Q: How can a nanobody grip a surface where oily and aromatic side chains lie among charged ones? That is the problem at this site on a bacterial GFA family protein, where covering nonpolar groups can also strip water from nearby charges.

The target sequence is: MTIRGSCLCGAVSYEITGSFKVMGNCHCSICRKSHGAAFATWGIIDPDQFRWTSGETFVQAYESSPGRQRGFCQKCGTPLVSLHFGEVGEVVVGTVDDDPGMRPSEHIFVASKAPWHEISDTLPQFDEWPPEIDSSLTLEVR

The starting nanobody is: QVQLQESGGGLVQAGGSLRLSCAASGNDYLLLLMGWYRQAPGKEREFVAAIYRKGKTYYADSVKGRFTISRDNAKNTVYLQMNSLKPEDTAVYYCASRLGRYWGQGTQVTVSS

Structure prediction before any mutation:
């Protein structure tokens, strides 16, 4: 199975071998701002599933935290991927050209949900309260 | 959800070694990329090392050559072998999932001169 995607202007394209590990909706403020949207839909992958098929030189990266960069097409601004230590770990599902054969299974970081947006589906919602698992994580995830 | 439990911290003389362990449980995709961060008093938490399930590793420059991250996927346990320890390695060490999306409670490492 091969998942193909591209940016708005078509200058950048990619392929994913196999399927996403999980697909989900992230409501954190970084995702909302980086996408200009109520939430971001991410597909999680192993990096060895991913390759650029065209236009990799047009991909610019913004480091949003140590080891995590947000890759976008410098020509049209389309957010495409999240990079973990330079390797693609997450794909912006909105850039997938065809049906990836999977649906979002959850909402995460709902505690940071845009106040003007209402979730109308029945998917599990998680606040993602890292302090109960890690007392210092909340201070770094803003 | 992810649960992370560190162990193996303690007091050690400069030049010595320690091995930290992190027992992890949770959704499989959250355990794909595991790592260690550390925080000294009055300083920001900093990246130490990370490892993918398939074994690819990354290190901060300050620990490269002295620290080794490894994992046992059958046990969902991540290790940090710390050799040639220096007083500046003194910190609380945190196990982390997916670049700090989730953290453990931390284990204290103190390196005396």
């Amino acid at each position: 199975m091969t998942i193909r995607g591209s940016c708005l202007c078509g200058a950048v394209s990619y392929e994913i071998t196999g399927s996403f590990k999980v697909m989900g909706n992230c409501h954190c403020s970084i995702c909302r701002k980086s996408h200009g949207a109520a939430f971001a839909t991410w597909g999680i992958i192993d990096p060895d599933q991913f390759r650029w098929t065209s236009g990799e030189t047009f991909v610019q990266a913004y480091e949003s935290s140590p080891g995590r960069q947000r890759g976008f097409c410098q020509k049209c601004g389309t957010p495409l991927v999240s990079l973990h230590f330079g390797e693609v770990g997450e794909v912006v599902v909105g850039t997938v050209d065809d049906d990836p054969g999977m649906r979002p299974s959850e909402h995460i970081f709902v505690a940071s949900k845009a106040p003007w947006h209402e979730i109308s589906d029945t998917l599990p919602q998680f606040d993602e309260w890292p302090p109960e698992i890690d007392s210092s994580l909340t201070l770094e995830v803003r | 959800q992810v649960q992370l439990q560190e162990s193996g911290g303690g007091l050690v003389q400069a030049g010595g070694s320690l091995r930290l362990s992190c027992a992890a449980s949770g959704n499989d995709y959250l355990l794909l990329l595991m790592g260690w961060y550390r925080q000294a008093p009055g300083k920001e938490r900093e990246f130490v090392a990370a490892i993918y399930r398939k074994g690819k590793t990354y290190y901060a420059d300050s620990v490269k050559g002295r620290f080794t991250i490894s994992r046992d996927n059958a046990k969902n346990t991540v290790y940090l072998q710390m050799n040639s320890l220096k007083p500046e390695d003194t910190a609380v060490y945190y196990c982390a999932s997916r670049l700090g999306r989730y953290w453990g409670q931390g284990t204290q490492v103190t390196v005396s001169s």

A: It needs nonpolar shapes that fit and polar partners for the charges it covers. All structures and outcomes here come from computation, not measurement. Numbering runs sequentially along each chain, without an antibody scheme. Each trial edits the binder's best design so far, the parent sequence.

Q: What happens with R98I in CDR3 and Y102E further along that loop?

A: The variant ranks lower. Binder Arg98 forms a salt bridge with target Glu90, whereas isoleucine only grazes target Phe85. Glu102 brushes target Trp129, where tyrosine had no lasting contact. The binder shifts, and its Leu99 leaves target Arg68 and Phe85. Losing the charge pair is a plausible cause.

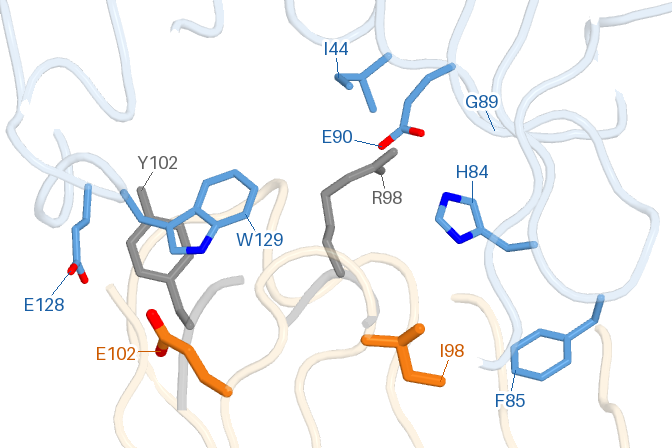
R98I and Y102E near target Phe85, Glu90 and Trp129, with old side chains gray, new ones orange and target residues blue. Each close-up shows one of several predicted models, with close polar atoms joined by dashes; the text goes by what most predictions agree on, which may be fewer bonds.

Q: How about L32K in CDR1 with R101V in CDR3?

A: Predicted affinity is far lower. In the parent sequence, Leu32 rests against target Asp46, and Arg101 sits near the like charge of target Arg68. Both edits might seem electrostatically helpful, but no reliable pose emerges, so contacts cannot explain the drop.

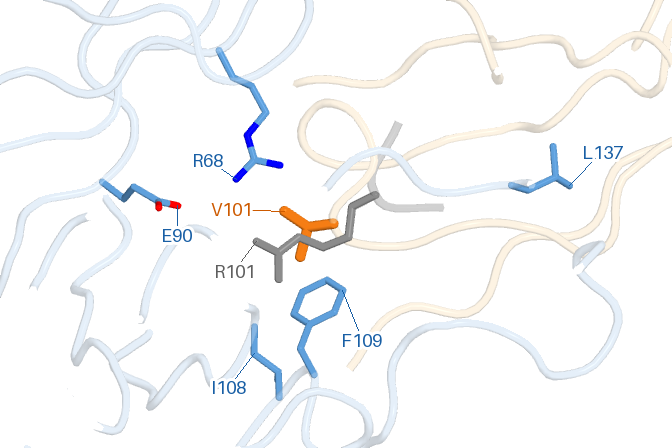
R101V with target Arg68, Glu90 and Phe109.

Q: And L32Q with Y52F in CDR2?

A: This pair scores far above the parent sequence and replaces it. Gln32 lies against target Pro47, where leucine met Asp46. Phe52 keeps tyrosine's contact with target Pro47 and adds His84 and Glu87, while binder Arg98 also gains target His84. A polar amide may suit the acidic neighborhood, and a ring without a hydroxyl may settle closer, but their contributions are not separated.

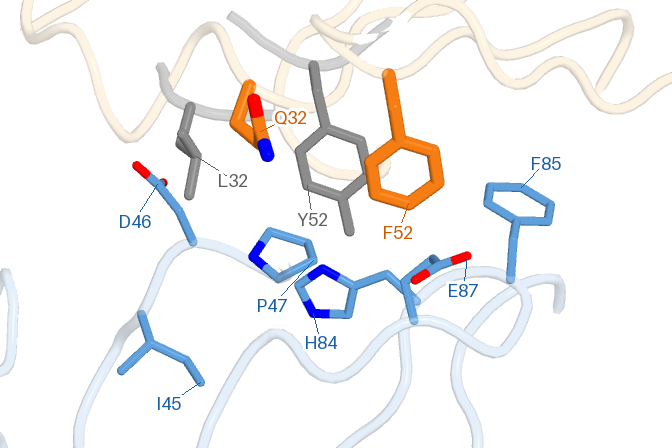
Y52F and L32Q with target Asp46, Pro47, His84 and Glu87.

Q: What follows from F52L and Y102E?

A: The variant is predicted to bind much more weakly, and its placement is uncertain. It gives up the Phe52 ring against target Pro47, His84 and Glu87. It also loses Tyr102, which in the current parent sequence hydrogen-bonds to the backbone of target Pro130 and touches Glu132. A glutamate there might be repelled.

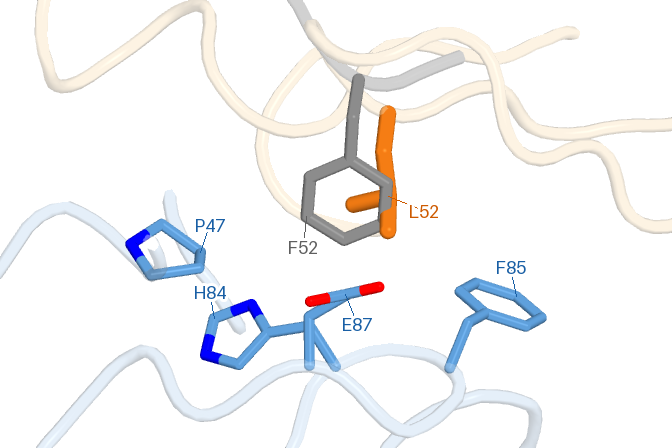
F52L with target Pro47, His84 and Glu87.

Q: Where do K56L in CDR2 and L99F in CDR3 leave the design?

A: It ranks lower. Leu56 touches target Glu87 but cannot reproduce lysine's salt bridge. Phe99 keeps target Gly67, His84 and Phe85 but loses Arg68. As the pose moves, binder Lys54 loses its bridge to target Asp48, and binder Arg98 gives up target His84 and Gly89, gains Ile44 and nears the like-charged Arg68. Disrupted polar pairing may be the cost.

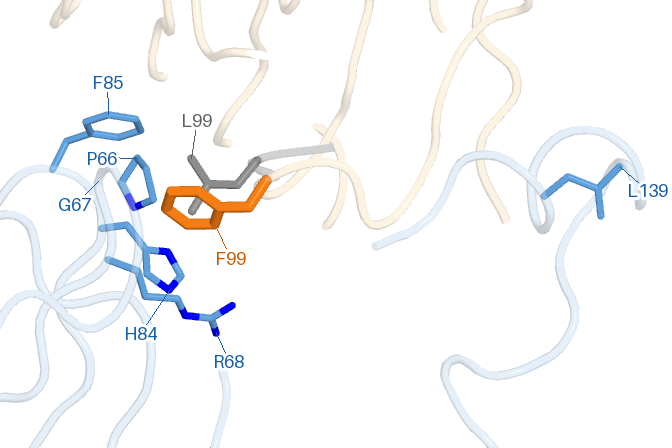
L99F with target Gly67, Arg68, His84 and Phe85.

Q: What about R98N and R101A, both in CDR3?

A: Predicted affinity is much lower. Binder Arg98 lies against target His84, hydrogen-bonds to the Gly89 backbone and pairs with Glu90. The short, neutral asparagine merely skims target Arg68. Ala101 retains only a trace of arginine's contact with target Trp129, and binder Leu99 loses target Gly67.

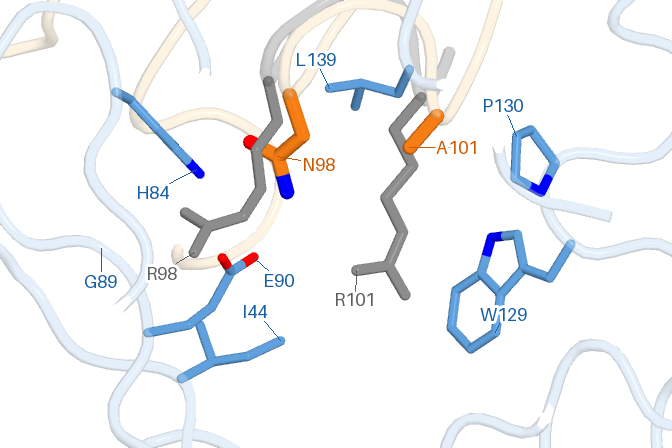
R98N and R101A with target His84, Gly89, Glu90 and Trp129.

Q: How do K54R and Y58I in CDR2 fare?

A: They score above the parent sequence and are carried forward. Arg54 pairs with target Glu87, whereas lysine paired with Asp48. Ile58 still packs against target Phe85, though tyrosine's hydrogen bond to that backbone is gone. Binder Gln32 gains a hydrogen bond to target Asp46, and binder Lys56 packs against target Glu87. Better pairing with these acids may outweigh the lost bond.

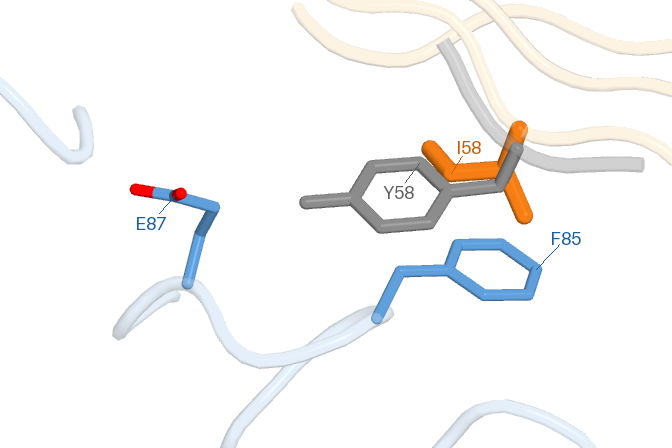
Y58I with target Phe85 and Glu87.

Q: What do L33P in CDR1 and Y102S do?

A: The design ranks far lower. Leu33 spans target His84 and Phe85, but proline reaches only His84 and may strain the backbone. Ser102 has no persistent contact, whereas tyrosine met target Glu132. The pose shifts, separating binder Gln3 from target Ile133. Both smaller side chains probably leave packing unfilled.

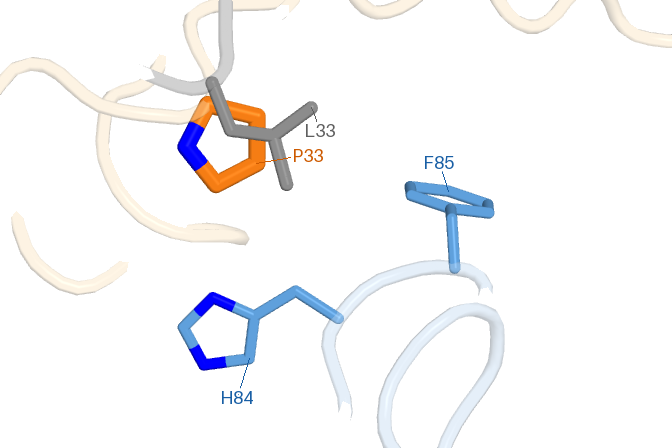
L33P with target His84 and Phe85.

Q: And tyrosines in CDR3, R98Y and R101Y?

A: The variant scores far below the parent sequence, with no dependable pose. Binder Arg101 had rested on target Trp129, and Arg98 had engaged target Ile44, His84, Gly89 and Glu90. Tyrosine can pack and donate a hydrogen bond, but offers no positive charge to Glu90, which may matter.

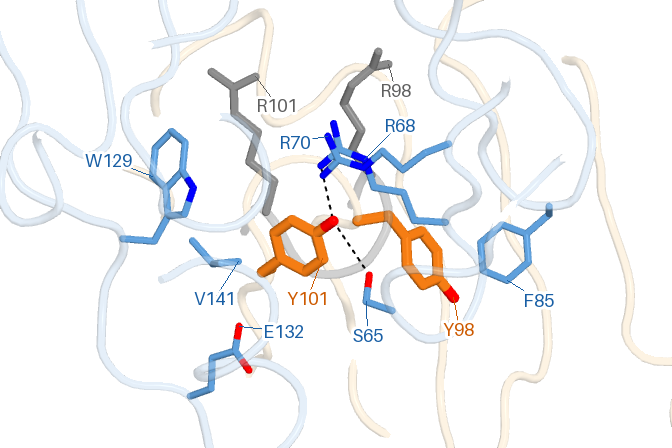
R101Y and R98Y with target Arg68, Phe85 and Trp129.

Q: What comes of Q32L with L99Y?

A: This design is predicted to bind far more weakly. The restored Leu32 touches target Asp46 without glutamine's hydrogen bond or its Pro47 contact. Tyr99 keeps target Arg68 and His84 but loses Gly67 and Phe85. The binder moves, and its Gln3, Ala50 and Arg98 lose contacts too. As with phenylalanine, a ring at 99 may fit poorly.

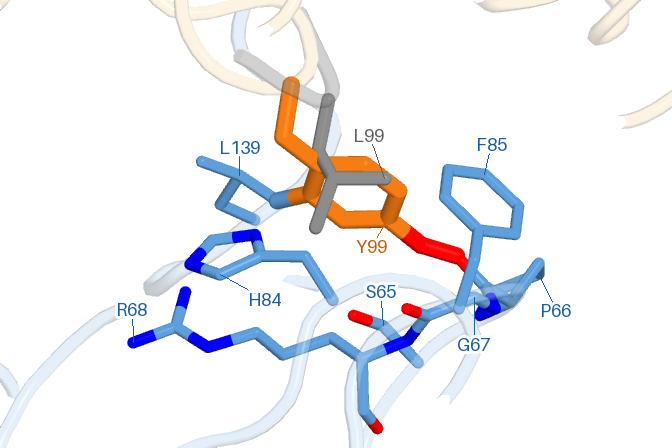
L99Y with target Gly67, Arg68, His84 and Phe85.

Q: How about D28S and Q32D in CDR1?

A: Predicted affinity is lower. Neither aspartate nor serine at binder position 28 makes a steady contact, so suspicion falls on Asp32. It replaces glutamine's hydrogen bond to target Asp46 with a neighboring negative charge, and no longer touches target Pro47.

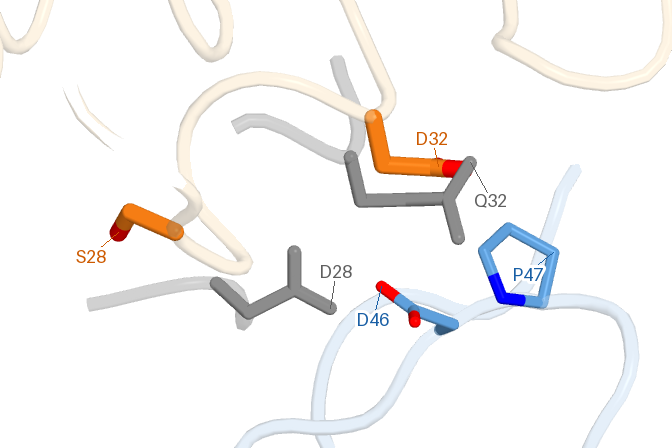
Q32D and D28S with target Asp46 and Pro47.

Q: What is the result of L33N and L99I?

A: They rank far lower, and the binder cannot be placed with confidence. Both original leucines cover target His84 and Phe85, with Leu99 also reaching Gly67 and Arg68. Asparagine is polar and isoleucine branches closer to the backbone, so either could spoil that fit.

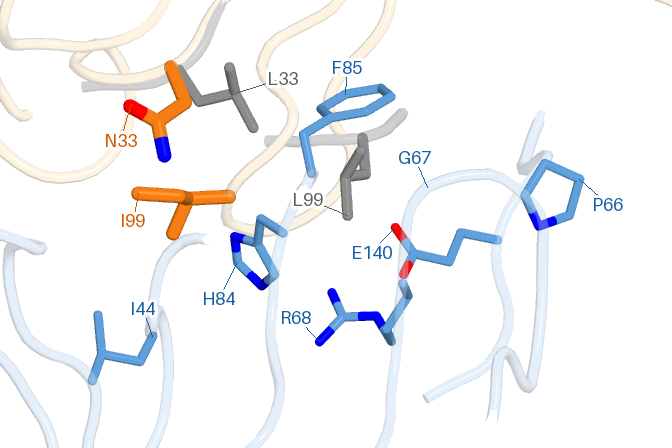
L99I and L33N, laid onto the earlier design's pose, with target Arg68, His84 and Phe85.

Q: And I58G with R98H?

A: The pair scores well below the parent sequence and yields no trustworthy pose. Glycine removes the side chain that Ile58 sets against target Phe85. Histidine is shorter than Arg98 and mostly neutral, so it probably cannot maintain the bridge to target Glu90.

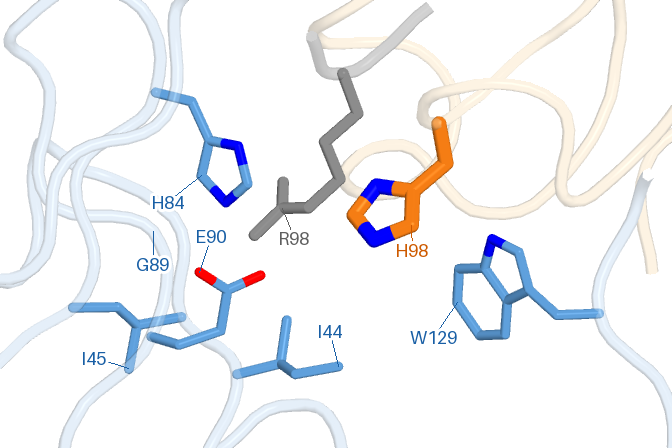
R98H with target His84, Gly89 and Glu90.

Q: What about Y29V in CDR1 and G100F in CDR3?

A: Predicted affinity is much lower. Val29 keeps tyrosine's contacts with target Lys21 and Ile44 but loses Val22. Gly100 only brushed target Trp129, while phenylalanine reaches Val141. The pose changes: binder Trp103 gains target Pro130, but binder Gln3, Ala50 and Phe52 lose target Ile133, Phe85 and Pro47, respectively. The new packing seems a poor exchange.

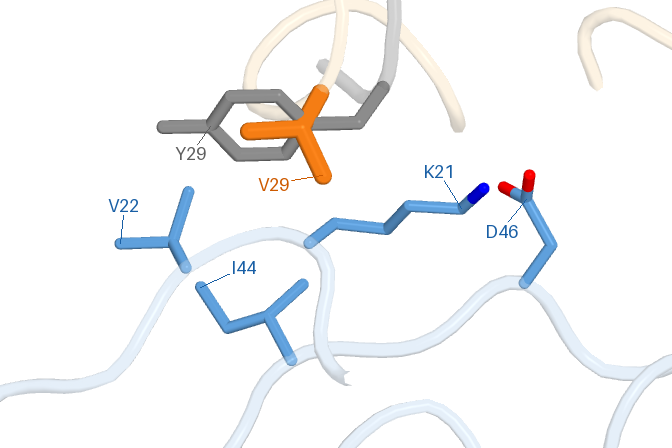
Y29V with target Lys21, Val22 and Ile44.

Q: How does N27K in CDR1 fare with R101A?

A: The variant is predicted to bind more tightly and becomes the parent sequence. Binder position 27 has no steady contact before or after. Ala101 still packs against target Trp129, while binder Tyr102 gains target Trp129 and Pro130, and binder Gln1 gains Pro130. The smaller side chain may let this loop approach, though Lys27 could help by attracting the acidic surface. Since R101A is tolerated here, R98N is the likelier cause of their earlier joint drop.

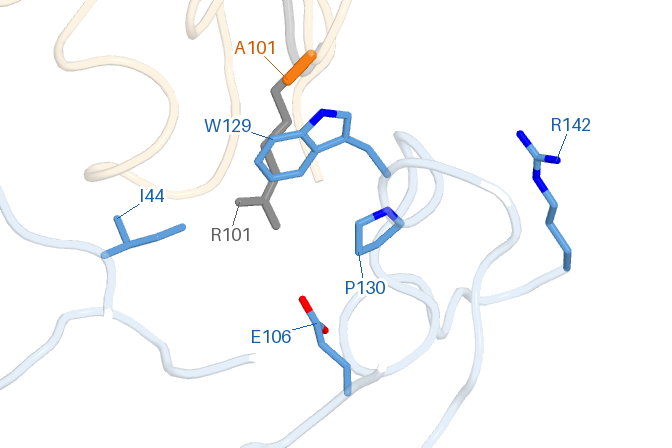
R101A with target Trp129 and Pro130.

Q: What happens with L33M and R54F?

A: The design ranks lower. Met33 touches target His84 and Phe85, just as leucine does. Phe54 lies against target Pro47 and Glu87 but forfeits arginine's salt bridge to Glu87. That loss is the clearer explanation, although methionine's flexibility may also cost something.

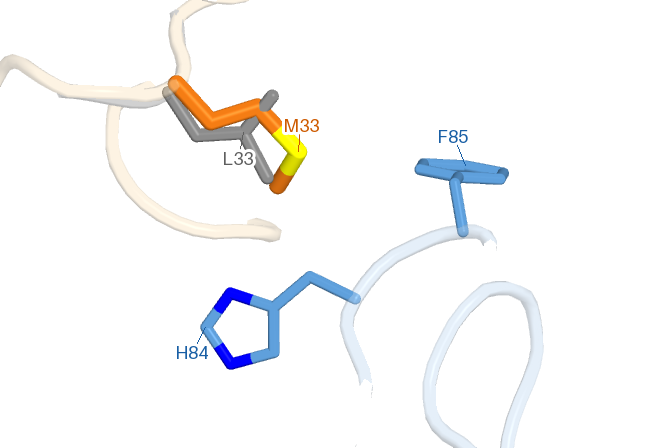
L33M with target His84 and Phe85.

Q: And R54Y with L99V?

A: They score far below the parent sequence. Tyr54 offers target Glu87 a hydrogen bond in place of a salt bridge, and the shorter Val99 keeps target Gly67, His84 and Phe85 but misses Arg68. Binder Gln1 loses target Pro130 and its backbone bond to Pro131, and binder Phe52 loses target His84. Both reduced charge and reduced reach may contribute.

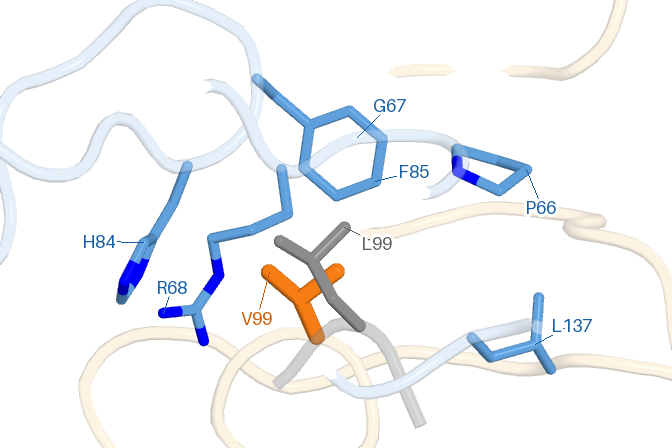
L99V with target Gly67, Arg68, His84 and Phe85.

Q: Which design ranks highest overall?

A: The one carrying N27K, L32Q, Y52F, K54R, Y58I and R101A. It scores far above the start, and its interface is predicted with confidence.

Its sequence is: QVQLQESGGGLVQAGGSLRLSCAASGKDYLLQLMGWYRQAPGKEREFVAAIFRRGKTIYADSVKGRFTISRDNAKNTVYLQMNSLKPEDTAVYYCASRLGAYWGQGTQVTVSS

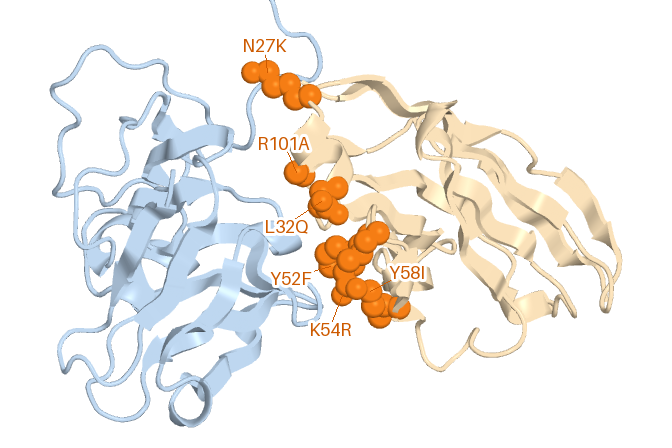
The final complex, with the target pale blue, the binder pale orange and side chains that differ from the start as orange spheres.

Q: What does this target want from a binder?

A: The predictions favor nonpolar cover for target His84 and Phe85. Binder Leu33 and Leu99 touch both, Phe47, Ala50 and Ile58 meet Phe85, and the Phe52 ring links His84 with target Pro47. Around this patch, they favor partners for the target's acids: binder Arg98 for Glu90, Arg54 and Lys56 for Glu87, and the neutral amide of Gln32 for Asp46.

At the edges, they favor binder Tyr29 against target Lys21, Val22 and Ile44, and a small Ala101 beside Tyr102 at the target's Trp129 loop, where the binder's N-terminus adds backbone hydrogen bonds.

They disfavor trading the binder's salt bridges for neutral packing, placing an acid at 32, shrinking Tyr102, or replacing Leu99 with a ring or a beta-branched residue. Because edits come in pairs, each single-position preference remains an inference.